A leucine on one strand of the thioesterase THEM4, with a valine and two alanines nearby, gave this binding site a small hydrophobic center. Lysines, a glutamate, a serine and a tyrosine lay around it, and a short loop ran along one side. The target, an acyl-coenzyme A thioesterase from an unclassified Candidatus Cloacimonadota organism, was paired with a 66-residue helical minibinder. All structures and binding effects described here were computed, and none was measured in a laboratory.

Target sequence: MEELRFDTCFACGKHNEHGLKLKFSYYEGKAVAEFASPACYEGYPGVIHGGIISTLMDEAMAKAILMSGNSAVTAQLTSHFRKPLRTGIKVLVSGWITEAKSRTIKAAAQIADATGTIIATAEAVFIISGG

Starting binder sequence: SKERRARRVLRLMREAIDSRDYELALRYGPPLIEVMQESRSPEIRKEVQELMAEMFKILDEYEASQ

Computed backbone of the complex, before any changes:
Amino acid sequence: MEELRFDTCFACGKHNEHGLKLKFSYYEGKAVAEFASPACYEGYPGVIHGGIISTLMDEAMAKAILMSGNSAVTAQLTSHFRKPLRTGIKVLVSGWITEAKSRTIKAAAQIADATGTIIATAEAVFIISGG
Amino acid sequence: SKERRARRVLRLMREAIDSRDYELALRYGPPLIEVMQESRSPEIRKEVQELMAEMFKILDEYEASQ
């Protein structure tokens, strides 16, 4: 029953039927999840919408920040799309903190395919939530 | 050294895959990608690619068993 109050977050919510359902693991300051997009997240036919790719990376950075003991919200997100990513292809999405200050946290993220090639990267500034 | 660290990451990922430890294999993904980005050794780069492919294979098997 407590799990029923759990999380309809678009990125990691178990109970968002339209969501990405990302499950993150953590190792040495990095958050990581695997992901393969269903067709319904395409932008152009067969290619994942850039907004979805940006959401994957934003969530990875947010998870790394959460694991550091901080609650923060994204203030700025810059995404770099190096290669198109087709639906159905498995990737790794990872995020980590690059700089932490009293009121802001900077983070970075990347997406890599099965060959170890970087598909996309991101940088972001998060504002620590004081209330 | 970077070479010693790279070899350690390769070994740890191999061990996680061989033991079917899906969570641990996933955790070693980012360090493995770092090895790929930092290494100029064709041997190490090929091994990274092989380990990445094997990791996704065991993750697919795990998903299929759910």

The binder met the target with its second and third helices. From the second, Leu26, Pro30 and Ile33 lay across a surface that included the target's Val32, Leu92 and Ala112. From the third, Phe56 rested on target residues 90 to 92 and Ala114. Each variant was made from the working design, the best found up to that point, and compared with it.

The first variant, with tyrosine in place of Arg27 and aspartate in place of Pro30, scored far below the starting design. Arg27 had rested against the target's Tyr27, and Pro30 against its Val32 and Ser94. The variant could not be docked with confidence. A carboxylate beside valine may have been costly to strip of water, but the two substitutions were not tested separately.

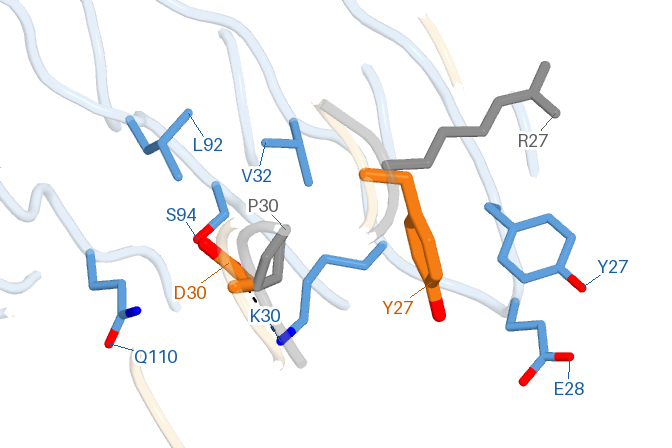
Aspartate at 30 and tyrosine at 27 near the target's Tyr27, Val32 and Ser94, with old side chains gray, new ones orange and target residues blue. Throughout, dashed lines are the polar contacts of just the one model drawn; a bond that most other predictions lack is treated as absent in the text.

Threonine in place of Met36, together with isoleucine in place of Met52, decreased predicted affinity. Met36 had reached the target's Gly116, whereas threonine made no lasting contact. Ile52 kept the target's Ala114 but lost Leu92, and the binder's Glu23 lost its hydrogen bond to the target's Ser25. The shorter, branched side chains probably lacked methionine's reach.

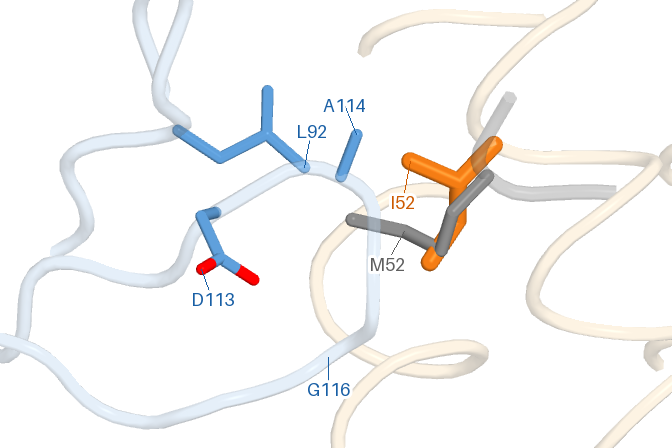
Isoleucine in place of Met52, with the target's Leu92, Ala114 and Gly116.

With leucine in place of Arg27 and lysine in place of Ile33, the binder was predicted to bind far worse. Ile33 had covered the target's Leu92 and Ala112, and no reliable binding mode emerged for the variant. A charge over this nonpolar patch was a plausible cause, although the loss of Arg27 may have contributed.

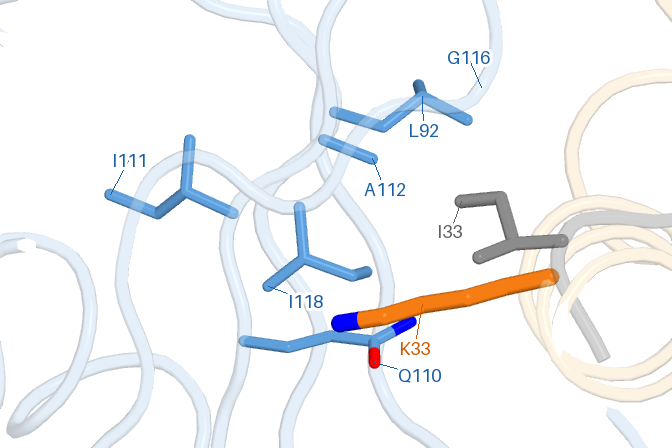
Lysine in place of Ile33, overlaid on the earlier design's pose, near the target's Leu92 and Ala112.

Arginine in place of Ile33 and leucine in place of Gln49 were predicted to destabilize the complex greatly. Gln49 had touched Thr115 in the target's loop, and the variant's position on the target was again uncertain. Both variants with a positive charge at 33 had now fared badly, which suggested a mismatch there without isolating it.

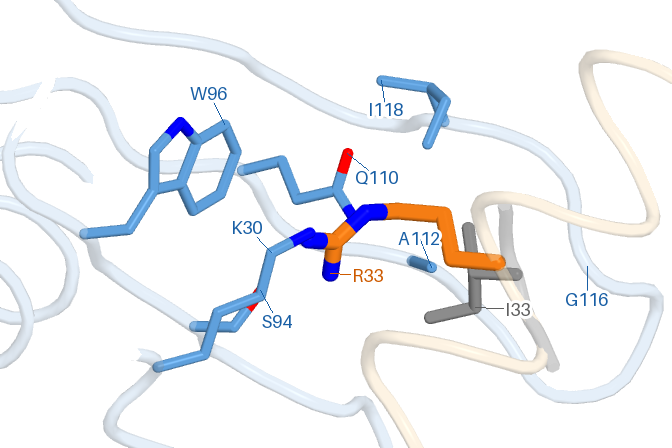
Arginine in place of Ile33, overlaid on the earlier design's pose, near the target's Gln110, Ala112 and Ile118.

Phenylalanine in place of Leu59 increased predicted affinity by a large margin. The leucine had touched only the target's Glu34, while the ring also reached Lys90 and Leu92. Its broad face apparently suited both the leucine and the aliphatic stems of the charged residues. Elsewhere, the binder's Tyr22 gained a hydrogen bond to the target's Glu34, and Leu26 and Arg27 engaged the target's Ser25. The binder's Gln37, Gln49 and Met55 gave up contacts with Gly116, Thr115 and Leu92, respectively. This variant became the working design.

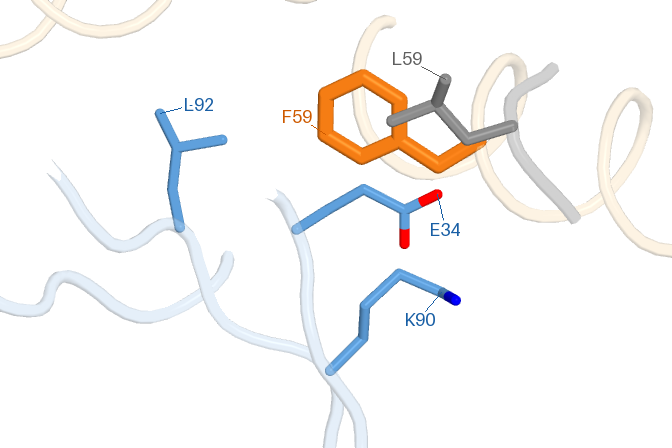
Phenylalanine in place of Leu59, with the target's Glu34, Lys90 and Leu92.

A variant with glutamate in place of Pro30 scored below the working design. The glutamate formed a salt bridge with the target's Lys30 and hydrogen bonds with Ser94 and Gln110, and a few contacts appeared elsewhere. However, proline's contact with the target's Val32 disappeared, as did the bond from the binder's Arg27 to Ser25. The new polar bonds may not have repaid the cost of removing water from the carboxylate.

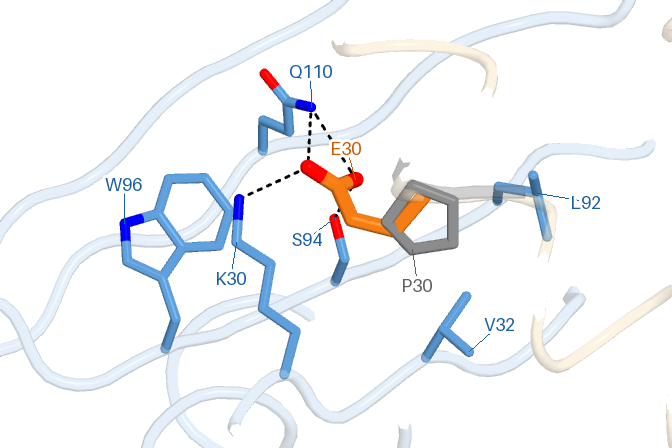
Glutamate in place of Pro30, with the target's Lys30, Val32, Ser94 and Gln110.

Predicted affinity was essentially unchanged by arginine in place of Glu50. Neither side chain held a contact with the target, which probably explained why even a reversal of charge mattered so little. Glu50 was retained.

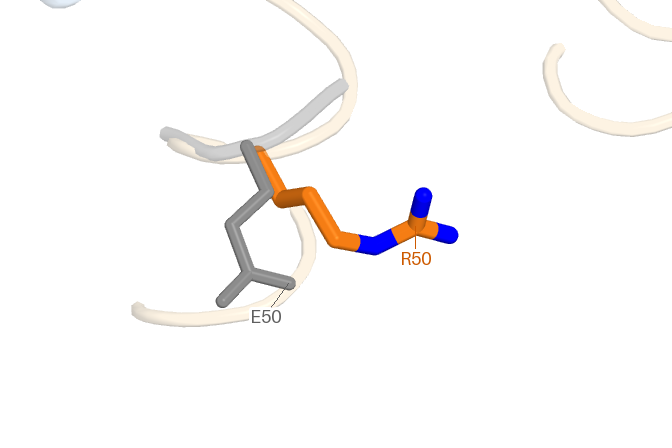
Arginine in place of Glu50, with no target residue close enough to be drawn.

Isoleucine in place of Arg27, combined with phenylalanine in place of Glu63, was predicted to bind worse. Isoleucine still lay against the target's Tyr27 but could not donate arginine's hydrogen bond to Ser25, and the binder's Leu26 also lost touch with that serine. Glu63 had been forming a salt bridge with the target's Lys90, whereas phenylalanine found no steady partner. Either polar loss could have accounted for the decline.

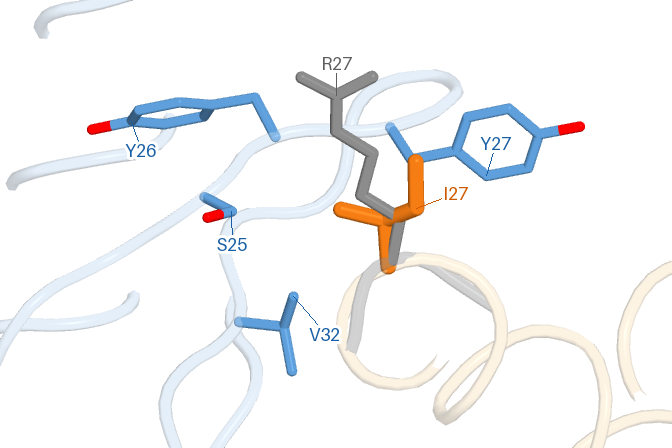
Isoleucine in place of Arg27, with the target's Ser25 and Tyr27.

Glutamate in place of Leu26 was predicted to destabilize the complex severely. The leucine had nestled among the target's Ser25, Val32, Ala33 and Glu34, and the variant had no well-defined bound position. The substitution presumably removed hydrophobic packing while bringing a negative charge close to the target's own glutamate.

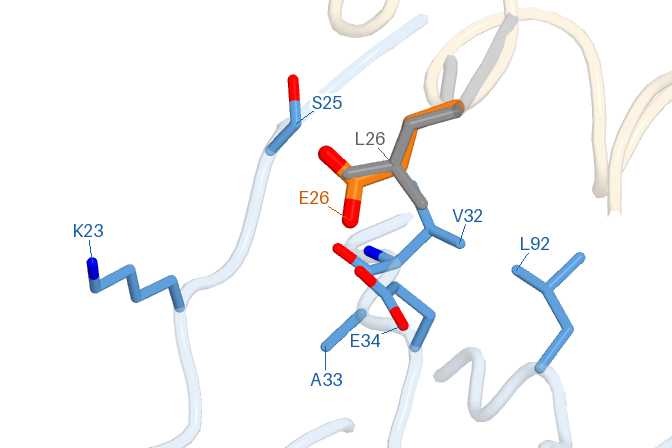
Glutamate in place of Leu26, overlaid on the earlier design's pose, near the target's Ser25, Val32, Ala33 and Glu34.

With histidine in place of Phe56, predicted affinity fell steeply. Phenylalanine had spanned the target's Lys90, Val91, Asp113 and Ala114, and no trustworthy complex was obtained without it. Histidine is also aromatic, but its smaller, more polar ring was probably a poor fit for this space between strand and loop.

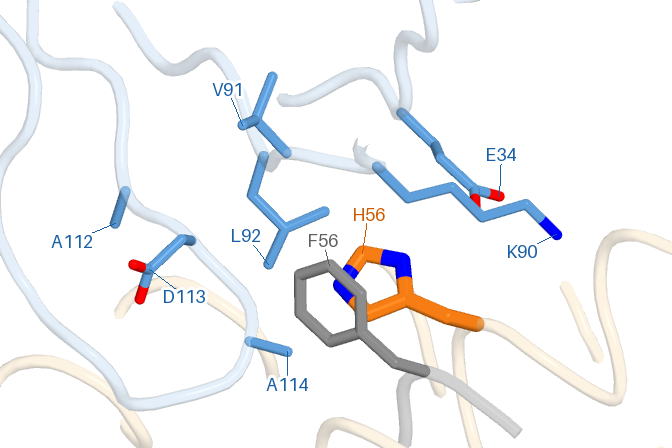
Histidine in place of Phe56, with the target's Lys90, Val91, Asp113 and Ala114.

Serine in place of the binder's Glu34 scored about level with the working design and was not kept. The glutamate had formed a salt bridge with the target's Lys30 at the start, but by now it only grazed that lysine, as did the serine. There was apparently little to lose.

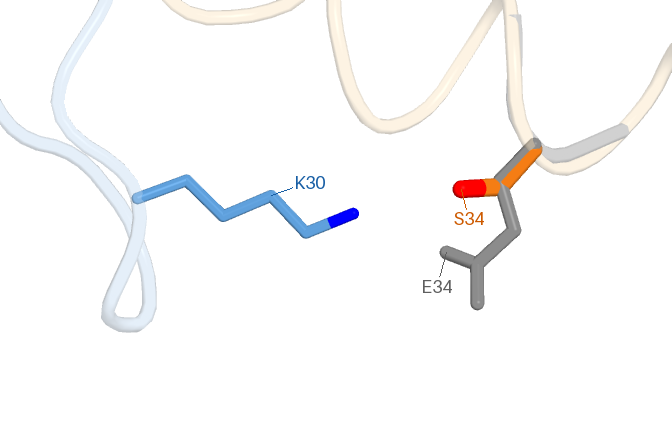
Serine in place of the binder's Glu34, with the target's Lys30.

Alanine in place of Pro31 and tyrosine in place of Ile33 were together predicted to stabilize the complex. In the working design, Ile33 had touched only the target's Ala112. Tyrosine covered Leu92, Ala112 and Gly116 and made a hydrogen bond to the backbone of Asp113. The binder's Pro30 also reached Leu92, while Met52 left Ala114, and Ala31 lacked proline's contact with the target's Tyr27. The contacts pointed to the tyrosine, but alanine may also have helped by making the helix more regular. Both substitutions passed into the working design.

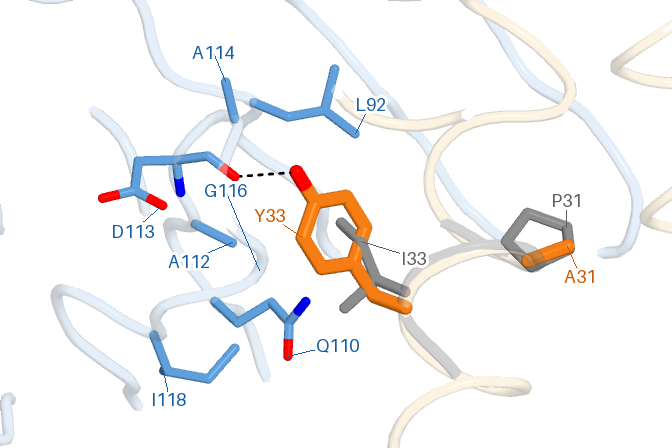
Tyrosine at 33 and alanine at 31, with the target's Leu92, Ala112, Asp113 and Gly116.

Aspartate in place of Glu63 was predicted to bind about as well as the working design. The shorter acid preserved the salt bridge with the target's Lys90, though it sat near the like charge of the target's Glu34. Glutamate stayed.

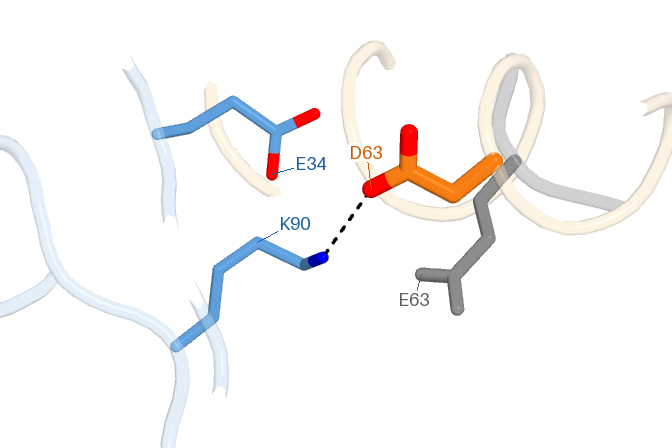
Aspartate in place of Glu63, with the target's Glu34 and Lys90.

Valine in place of Ile58, paired with the same aspartate in place of Glu63, made no appreciable difference to predicted affinity. Neither residue at 58 engaged the target, and the aspartate behaved as before. Neither substitution was adopted.

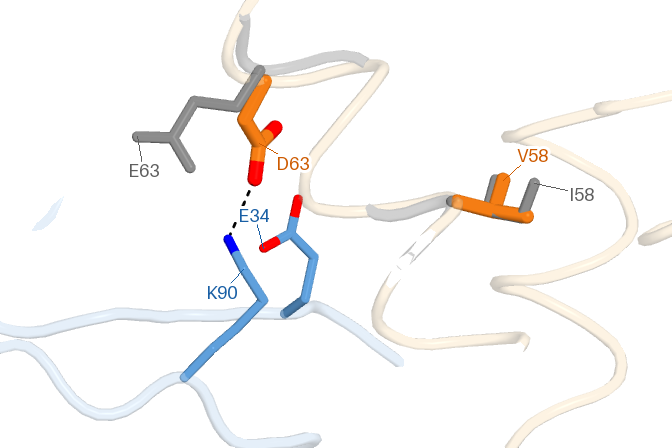
Valine at 58 and aspartate at 63, with the target's Glu34 and Lys90.

Predicted affinity decreased with alanine in place of Pro30 and proline in place of Ala53. Ala30 retained the target's Lys30 and Val32 but no longer reached Leu92 or Ser94. The binder's Arg27 lost its bond to Ser25, although Ala31 now touched the target's Tyr27. Position 53 only brushed the target's Ala114 with either residue, but proline could have strained the third helix, so the cause remained ambiguous.

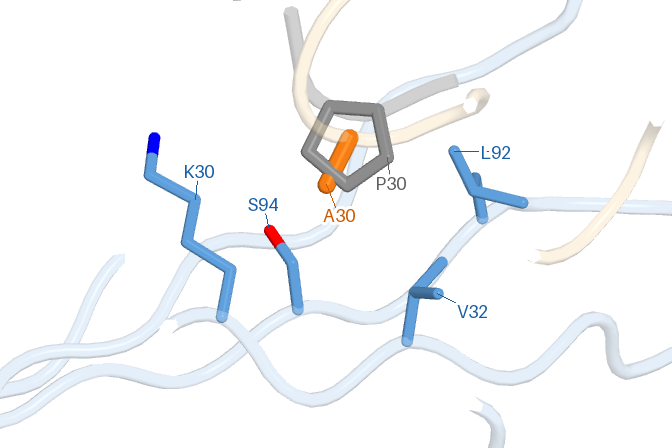
Alanine in place of Pro30, with the target's Lys30, Val32, Leu92 and Ser94.

Proline in place of Arg5 and glutamine in place of Leu26 yielded a variant that scored far below the working design. Arg5 had made no steady target contact, whereas Leu26 had lain against the target's Val32 and its neighbors. The variant could not be placed reliably. Glutamine's result echoed glutamate's, suggesting that polarity at 26 was unwelcome even without charge, though proline may also have disturbed the first helix.

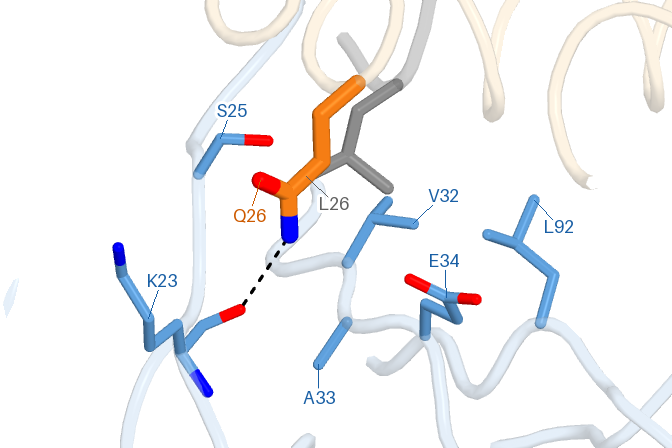
Glutamine in place of Leu26, overlaid on the earlier design's pose, near the target's Ser25, Val32, Ala33 and Glu34.

The best design overall carried alanine at 31, tyrosine at 33 and phenylalanine at 59. It was predicted to bind far better than the starting design, and its interface was modelled with confidence.

Final binder sequence: SKERRARRVLRLMREAIDSRDYELALRYGPALYEVMQESRSPEIRKEVQELMAEMFKIFDEYEASQ

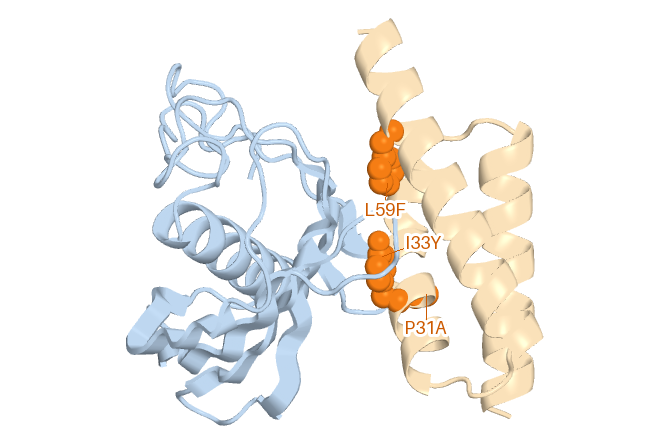
The whole final complex, with the target pale blue, the binder pale orange and side chains that differ from the start as orange spheres.

The predictions favored a binder that covered the target's nonpolar center with closely fitting side chains: leucine at 26 against Val32 and Ala33, phenylalanine at 56 between strand and loop, and phenylalanine at 59 across Glu34, Lys90 and Leu92. They also favored the compact ring of proline at 30 and, when paired with alanine at 31, a tyrosine at 33 that combined packing with a backbone hydrogen bond. At the rim, they supported keeping Arg27 for the target's Ser25 and Tyr27, and an acid of either length at 63 for Lys90. Binder positions 34, 50 and 58 tolerated the substitutions tried. The predictions argued against polar residues at 26, histidine at 56 and glutamate at 30. Less certainly, because the substitutions came in pairs, they disfavored positive charge at 33 and short, branched replacements for the methionines at 36 and 52.